# Mutating a minibinder against GcvH

The target is glycine cleavage system protein GcvH from a Syntrophomonadaceae bacterium: MSNKNYEFPSDLLYNRQNYWLKKTEGRVRVGLSDYGQNTVGDVLYLELGQEGQKLQQGEEFGSIEAGKWVGTLQAPIRGRIAAVHDELSGKPAAINNSPYQSGWLYEMDNVDESQLKGMMDVNEYRAWVQEQIKLEEQECQYNG

The starting binder has 64 residues: SRLAPKREKERLLDYFYRVRAEFMGQIEEAEGRDPARVAQLRAEYQAFKAAYIRENGKLEALLQ

Two binder helices lie across the target's strands and the loop containing Gly67 and Lys68. Here the target offers acidic Glu65 alongside nonpolar Leu44, Trp69 and Val70. Every structure, and every verdict on whether binding rises, falls or holds, is computed rather than measured. Each variant is built from and compared with the current lead, initially the starting binder.

## E60P

Q: Would you expect E60P to help this binder engage the target?

A: No, it is predicted to hinder engagement severely. Binder Glu60, in the second helix, only grazes target Trp69, yet the variant has no reliable pose. Proline lacks a backbone amide hydrogen and may disrupt the helix.

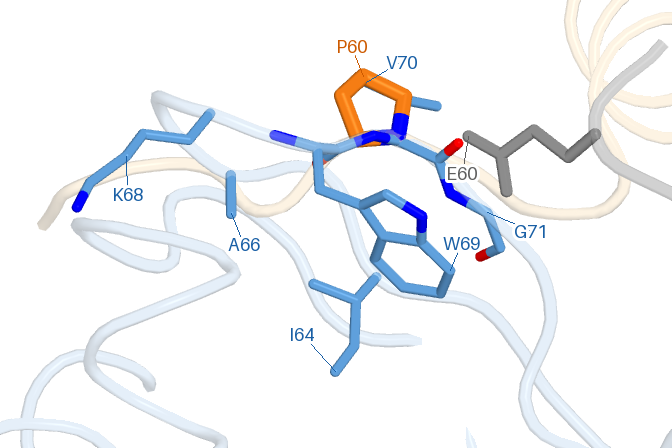
E60P overlaid on the earlier pose near target Trp69, with the old side chain gray, the new one orange and target residues blue. These views use one predicted model apiece and draw its polar contacts as dashes; the text follows the consensus of the predictions, so the two can differ.

## Y52M

Q: What does Y52M do to affinity for the target?

A: It leaves predicted affinity about unchanged. In the binder's second helix, Tyr52 rests on target Val70, whereas methionine finds no lasting contact. Binder Tyr17 also leaves Val70, while binder Glu60 gains a possibly compensating hydrogen bond to target Trp69. The lead keeps Tyr52.

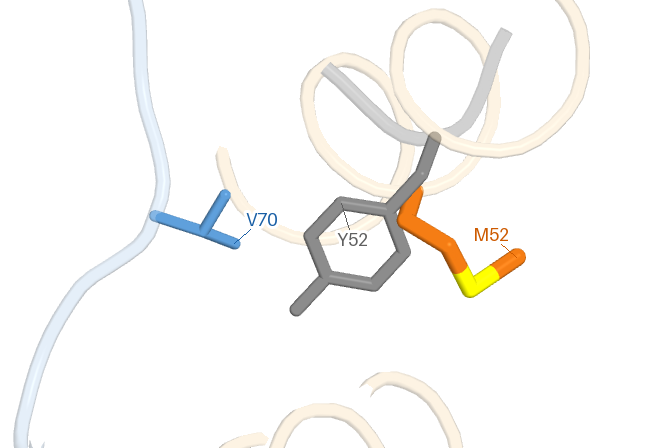
Y52M beside target Val70.

## Y17N, Y45F, K49E and I53V

Q: Would Y17N, Y45F, K49E and I53V together help or hurt the interaction?

A: Hurt, and badly, the prediction says. No credible pose remains. Binder Lys49 pairs with target Glu47 and Glu65, so glutamate there may be repelled. Shrinking binder Tyr17 and Ile53 could also cost packing on target Val70, but no single mutation can be blamed.

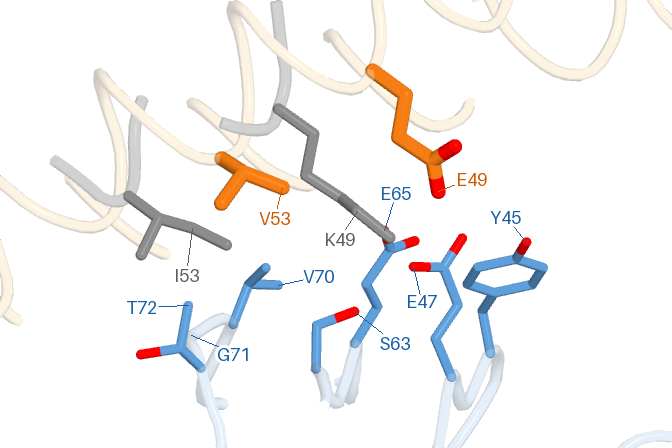
K49E and I53V near target Glu47, Glu65 and Val70.

## F16L

Q: Is this a worse binder after F16L than the current lead?

A: Yes, it is predicted to bind far worse. Phe16, in the binder's first helix, lies against target Glu65 and Val70. With leucine the binder cannot be placed confidently, which suggests that a smaller nonpolar group cannot replace the broad, flat ring.

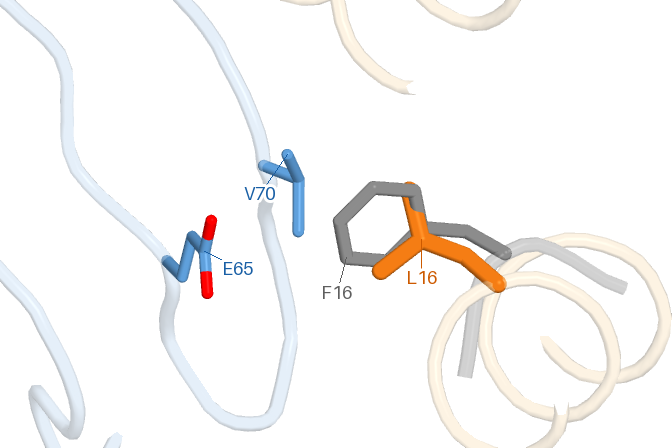
F16L beside target Glu65 and Val70.

## R20L

Q: Plainly, does R20L help or harm binding?

A: It greatly harms predicted binding. Arg20, a helical turn beyond Phe16 on the binder, forms a salt bridge with target Glu65. Leucine has no charge to offer, which may be why no dependable pose emerges.

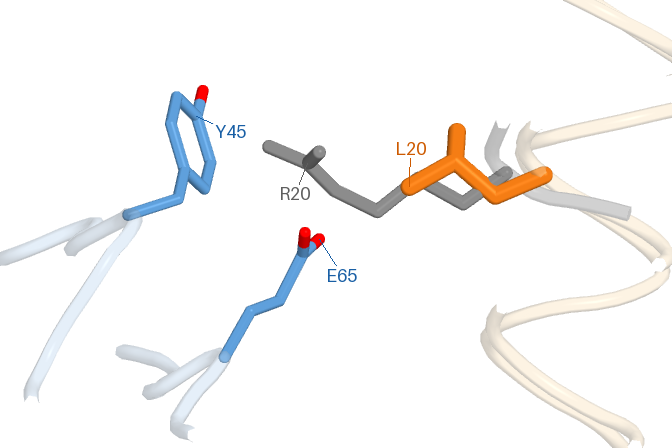
R20L near target Tyr45 and Glu65.

## Y45F

Q: Does Y45F alone render the binder less effective?

A: No, it is predicted to be far more effective, and becomes the current lead. Binder Tyr45, in the second helix, hydrogen-bonds to target Glu65, which phenylalanine only brushes. Meanwhile binder Tyr17 gains packing on Glu65, binder Arg20 meets the target's own Tyr45, and binder Gln46 hydrogen-bonds to target Glu47.

Burying a hydroxyl costs it its bonds to water. Perhaps that cost goes unrepaid when Glu65 already has charged partners.

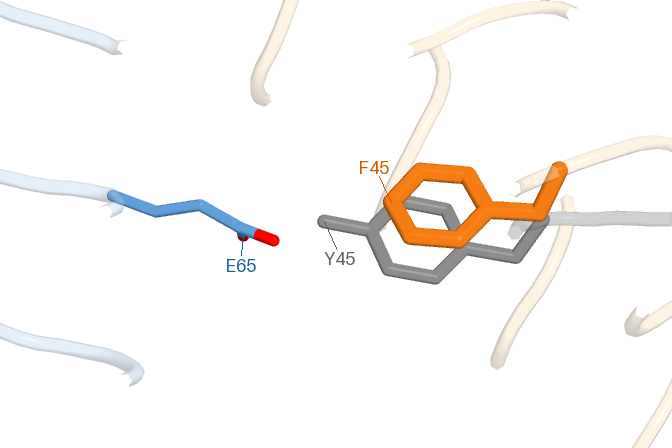
Y45F beside target Glu65.

## Y17I

Q: Would you expect Y17I to help the binder engage?

A: No, it is expected to hinder engagement greatly. Binder Tyr17, in the first helix, covers target Leu44, Glu65 and Val70 and hydrogen-bonds to the Ala66 backbone. Isoleucine merely skims target Gly67, and the pose shifts. It probably lacks both the reach and the polar group this spot favors.

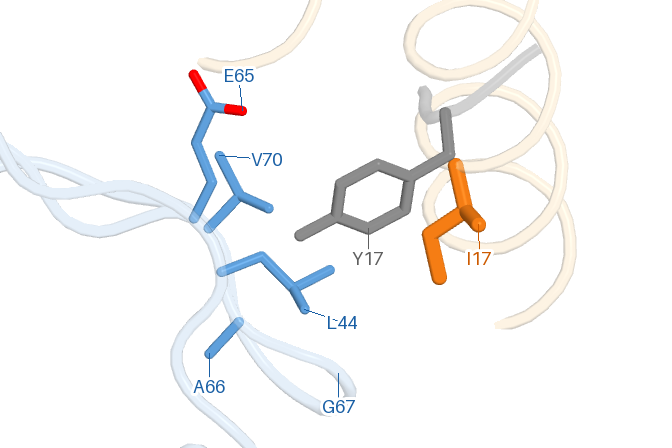
Y17I among target Leu44, Glu65, Ala66, Gly67 and Val70.

## F16M

Q: What does F16M do to affinity?

A: It lowers predicted affinity sharply. Without the binder's ring against target Glu65 and Val70, the pose is again uncertain. Flexible methionine fails as leucine does, so shape seems to matter beyond hydrophobicity.

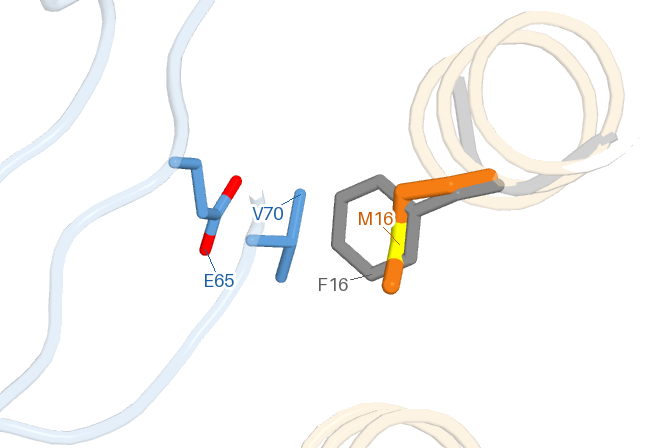
F16M overlaid on the earlier pose beside target Glu65 and Val70.

## L3A, P5I, E10D and Y17H

Q: Would L3A, P5I, E10D and Y17H together help or hurt?

A: Help, by prediction, and all four enter the current lead. Binder His17 gives up tyrosine's packing but hydrogen-bonds to the backbone of target Ala66 and Gly67. Earlier in that helix, Ala3 grazes target Asn143 as leucine did, Ile5 loses proline's contact with it, and position 10 still has no steady partner.

The pose shifts, with binder Arg2 and Lys6 forming salt bridges to target Glu139, and binder Arg20 moving from target Tyr45 to Leu44. The new polar contacts may explain the gain, but the credit cannot be divided among the mutations.

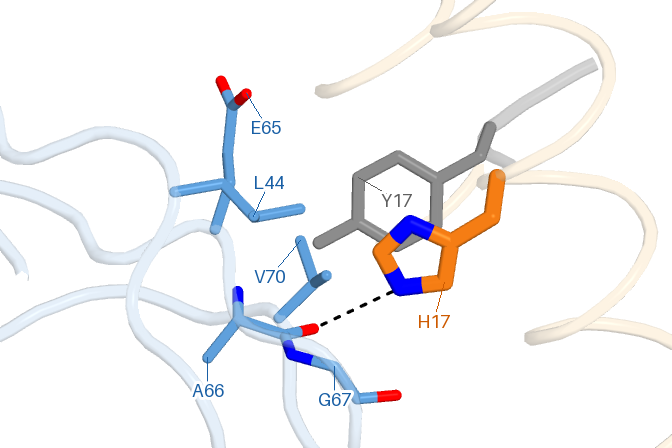
Y17H near target Leu44, Ala66 and Gly67.

## L13S

Q: Is the binder worse after L13S than the current lead?

A: Yes, its computed binding is much worse. Leu13, in the binder's first helix, leans on target Lys68, while serine scarcely reaches Gly67. Binder His17 also loses its bond to Gly67. Leucine's bulk may help seat the helix against this loop.

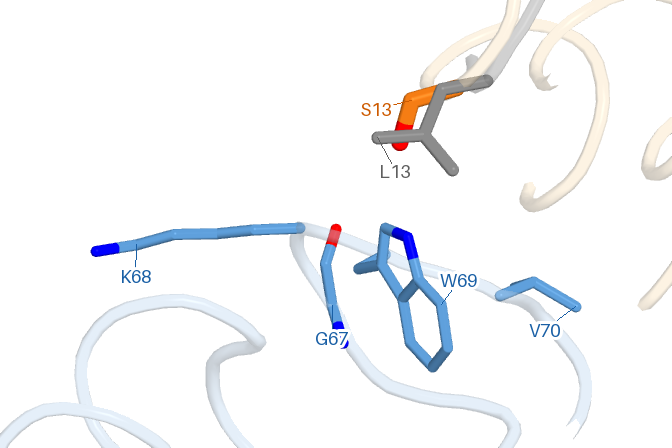
L13S beside target Gly67, Lys68 and Trp69.

## K6Y

Q: Does K6Y help or harm binding?

A: Neither, really, in the prediction. Binder Lys6 trades its salt bridge with target Glu139 for tyrosine packing on the same residue. The charge seems dispensable, perhaps because binder Arg2 still pairs with Glu139. The lead keeps Lys6.

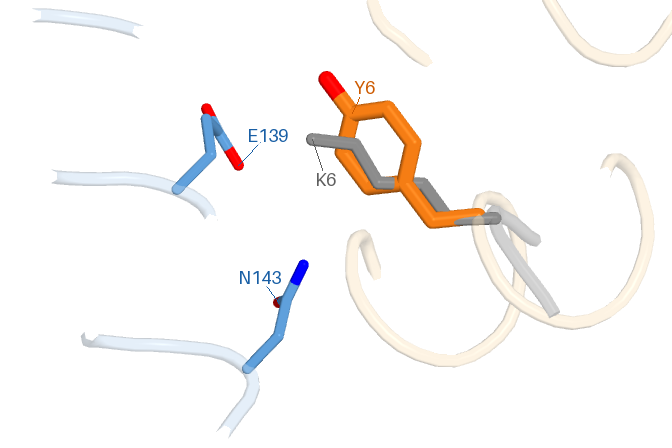
K6Y near target Glu139 and Asn143.

## R20M

Q: Does R20M make the binder less effective?

A: Yes, it is modelled as far less effective. Binder Met20 packs against target Leu44 and Glu65 but cannot form arginine's salt bridge, and binder His17 loses its bond to target Gly67. As with leucine, a nonpolar chain appears to be no substitute for charge.

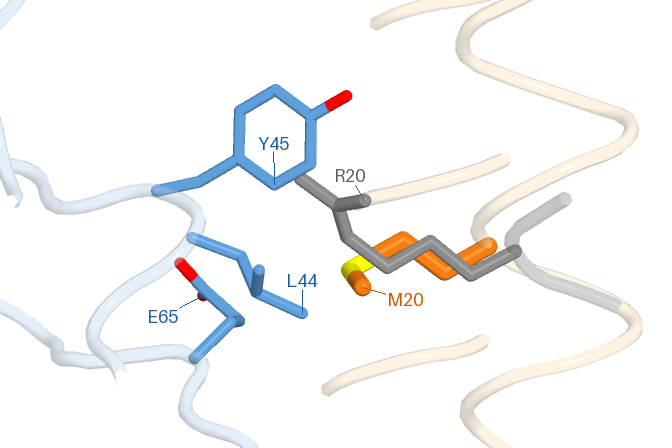
R20M among target Leu44, Tyr45 and Glu65.

## Y52L

Q: Would you expect Y52L to help engagement?

A: No, it is predicted to hinder it. Binder Leu52 hardly reaches target Val70, although binder Lys49 and Ile53 now pack there. Methionine gave up the same contact without penalty in an earlier lead, so the contacts alone do not explain this drop.

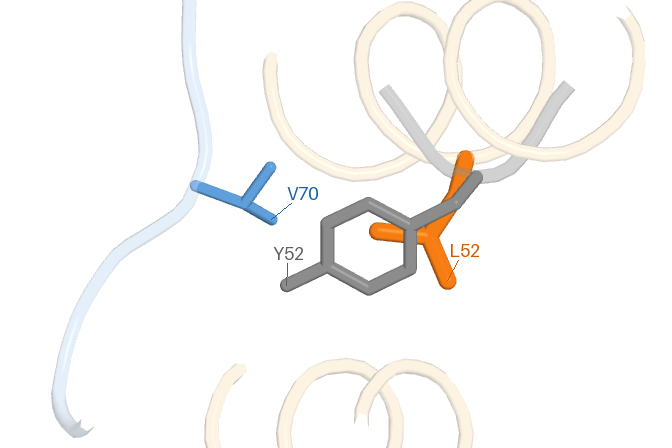
Y52L beside target Val70.

## H17K

Q: What does H17K do to affinity?

A: It lowers computed affinity a great deal. Binder Lys17 keeps the backbone hydrogen bond to target Gly67 and packs there, but loses the bond to Ala66. A rigid ring may present its polar atoms to this backbone more precisely than a flexible chain can.

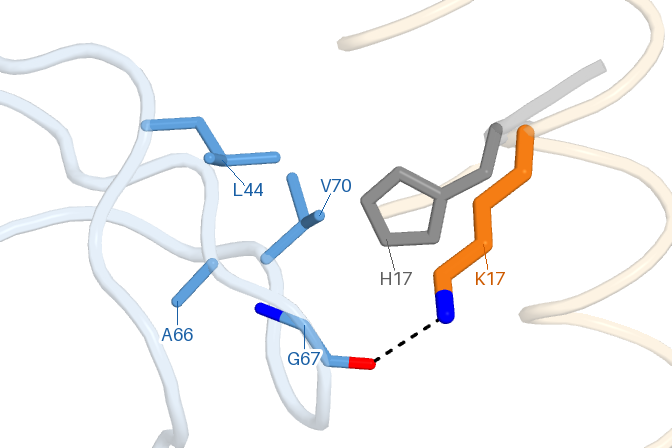
H17K beside target Ala66 and Gly67.

## R2Q, F16Y, F45A and Y52K

Q: Would R2Q, F16Y, F45A and Y52K together help or hurt?

A: They hurt the predicted interaction severely, leaving no trustworthy pose. The binder loses a charge facing target Glu139, while the rings lying on target Glu65 and Val70 are removed or, at position 16, given a hydroxyl. Any of these could contribute.

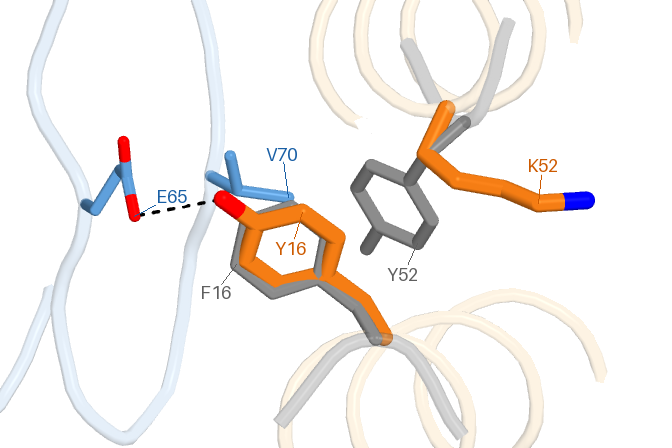
F16Y and Y52K near target Glu65 and Val70.

## A3L, H17W, E22P and F45Y

Q: Is the binder worse after A3L, H17W, E22P and F45Y than the current lead?

A: Yes, it is expected to bind worse. Binder Leu3 packs on target Asn143, and binder Trp17 spreads over target Leu44, Glu65, Ala66 and Val70 without histidine's backbone bonds. Binder Tyr45 regains its hydrogen bond to Glu65, while Pro22, with no steady target contact, may strain the first helix. The causes cannot be separated, but added contact does not guarantee improvement.

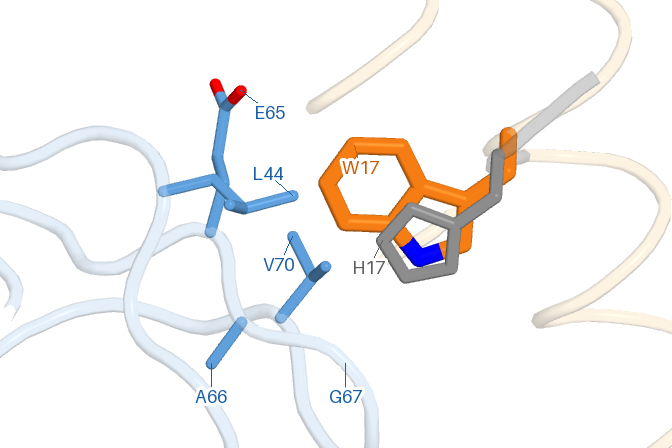
H17W among target Leu44, Glu65, Ala66 and Val70.

## R20W

Q: Plainly, does R20W help or harm binding?

A: It harms predicted binding greatly. Binder Trp20 still packs on target Leu44 and even hydrogen-bonds to Glu65, though binder His17 loses its bond to target Gly67. A neutral donor apparently cannot stand in for the salt bridge.

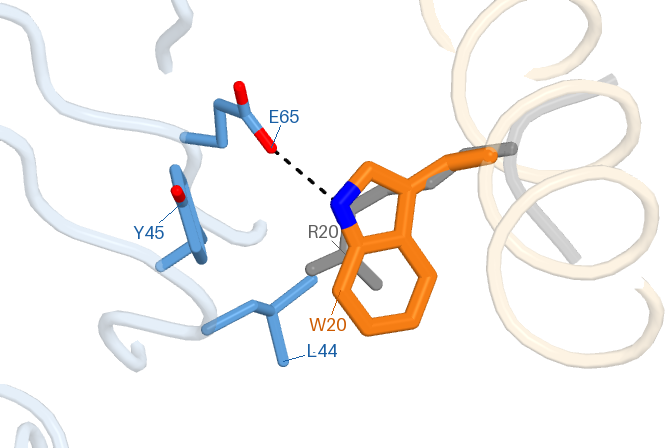
R20W among target Leu44, Tyr45 and Glu65.

## R2M, A3K, R20E and I53V

Q: Do R2M, A3K, R20E and I53V render the binder less effective?

A: Yes, far less, by prediction, and no convincing pose is found. Binder Glu20 would face target Glu65 with a like charge, a plausible cause. However, the binder also loses Arg2's charge opposite target Glu139, gains a lysine near target Asn143 and shortens Ile53 over target Gly71, so the blame is uncertain.

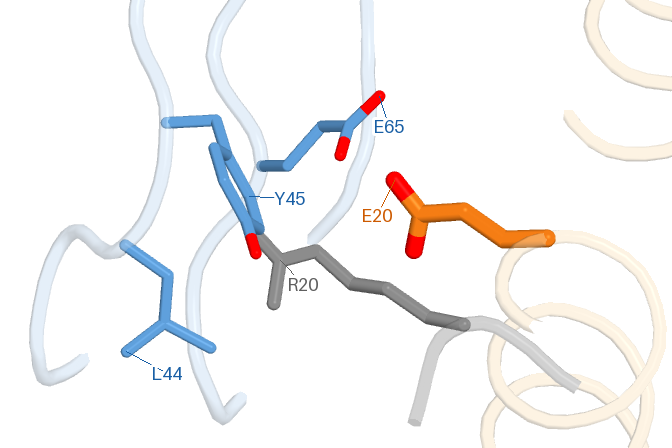
R20E near target Leu44, Tyr45 and Glu65.

## L13I

Q: Would you expect L13I to help the binder engage?

A: No, it is predicted to hinder engagement. Binder Ile13 keeps the contact with target Lys68 and adds Trp69 and Val70, while binder Arg20 leaves target Leu44. These contacts do not readily explain the loss, though isoleucine's branch near the backbone may suit the helix less well.

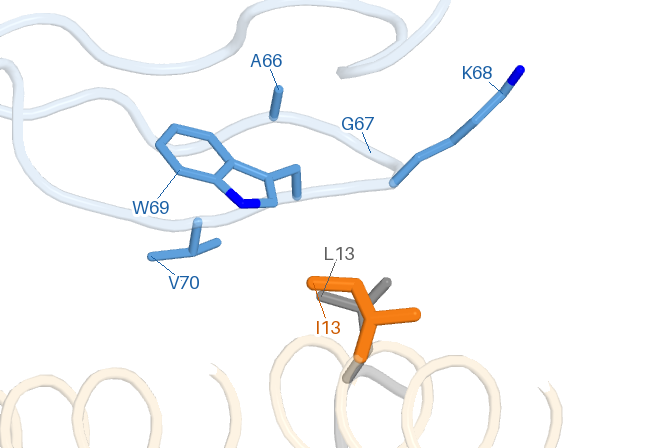
L13I beside target Lys68, Trp69 and Val70.

## The resulting design

The best design carries L3A, P5I, E10D, Y17H and Y45F. It has a confidently modelled interface and is predicted to bind far better than the starting binder.

Its sequence is: SRAAIKREKDRLLDYFHRVRAEFMGQIEEAEGRDPARVAQLRAEFQAFKAAYIRENGKLEALLQ

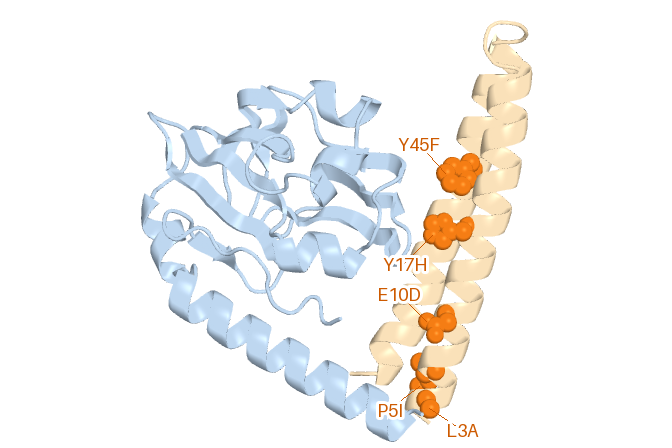
The whole complex, with the target pale blue, the binder pale orange and side chains that differ from the start as orange spheres.

## What this target wants

The predictions favor surrounding target Glu65 with positive charge and aromatic rings. On the binder, that means Arg20 for a salt bridge, Phe16 across target Glu65 and Val70, and phenylalanine rather than tyrosine at position 45. Binder Lys49 also pairs with Glu65, and Ile53 rests on target Gly71, though neither is tested alone.

At the target's loop, they favor binder Leu13 against Lys68 and a ring at position 17 that hydrogen-bonds to the Ala66 backbone, as histidine and tyrosine do. Binder Arg2 and Lys6 reach target Glu139, with tyrosine an acceptable alternative at position 6. Position 52 suits tyrosine and, in the starting design, tolerates methionine.

The predictions argue against uncharged residues at binder position 20, leucine or methionine at 16, isoleucine or lysine at 17, serine or isoleucine at 13, leucine at 52 and proline at 60. More tentatively, they disfavor acidic side chains facing target Glu65.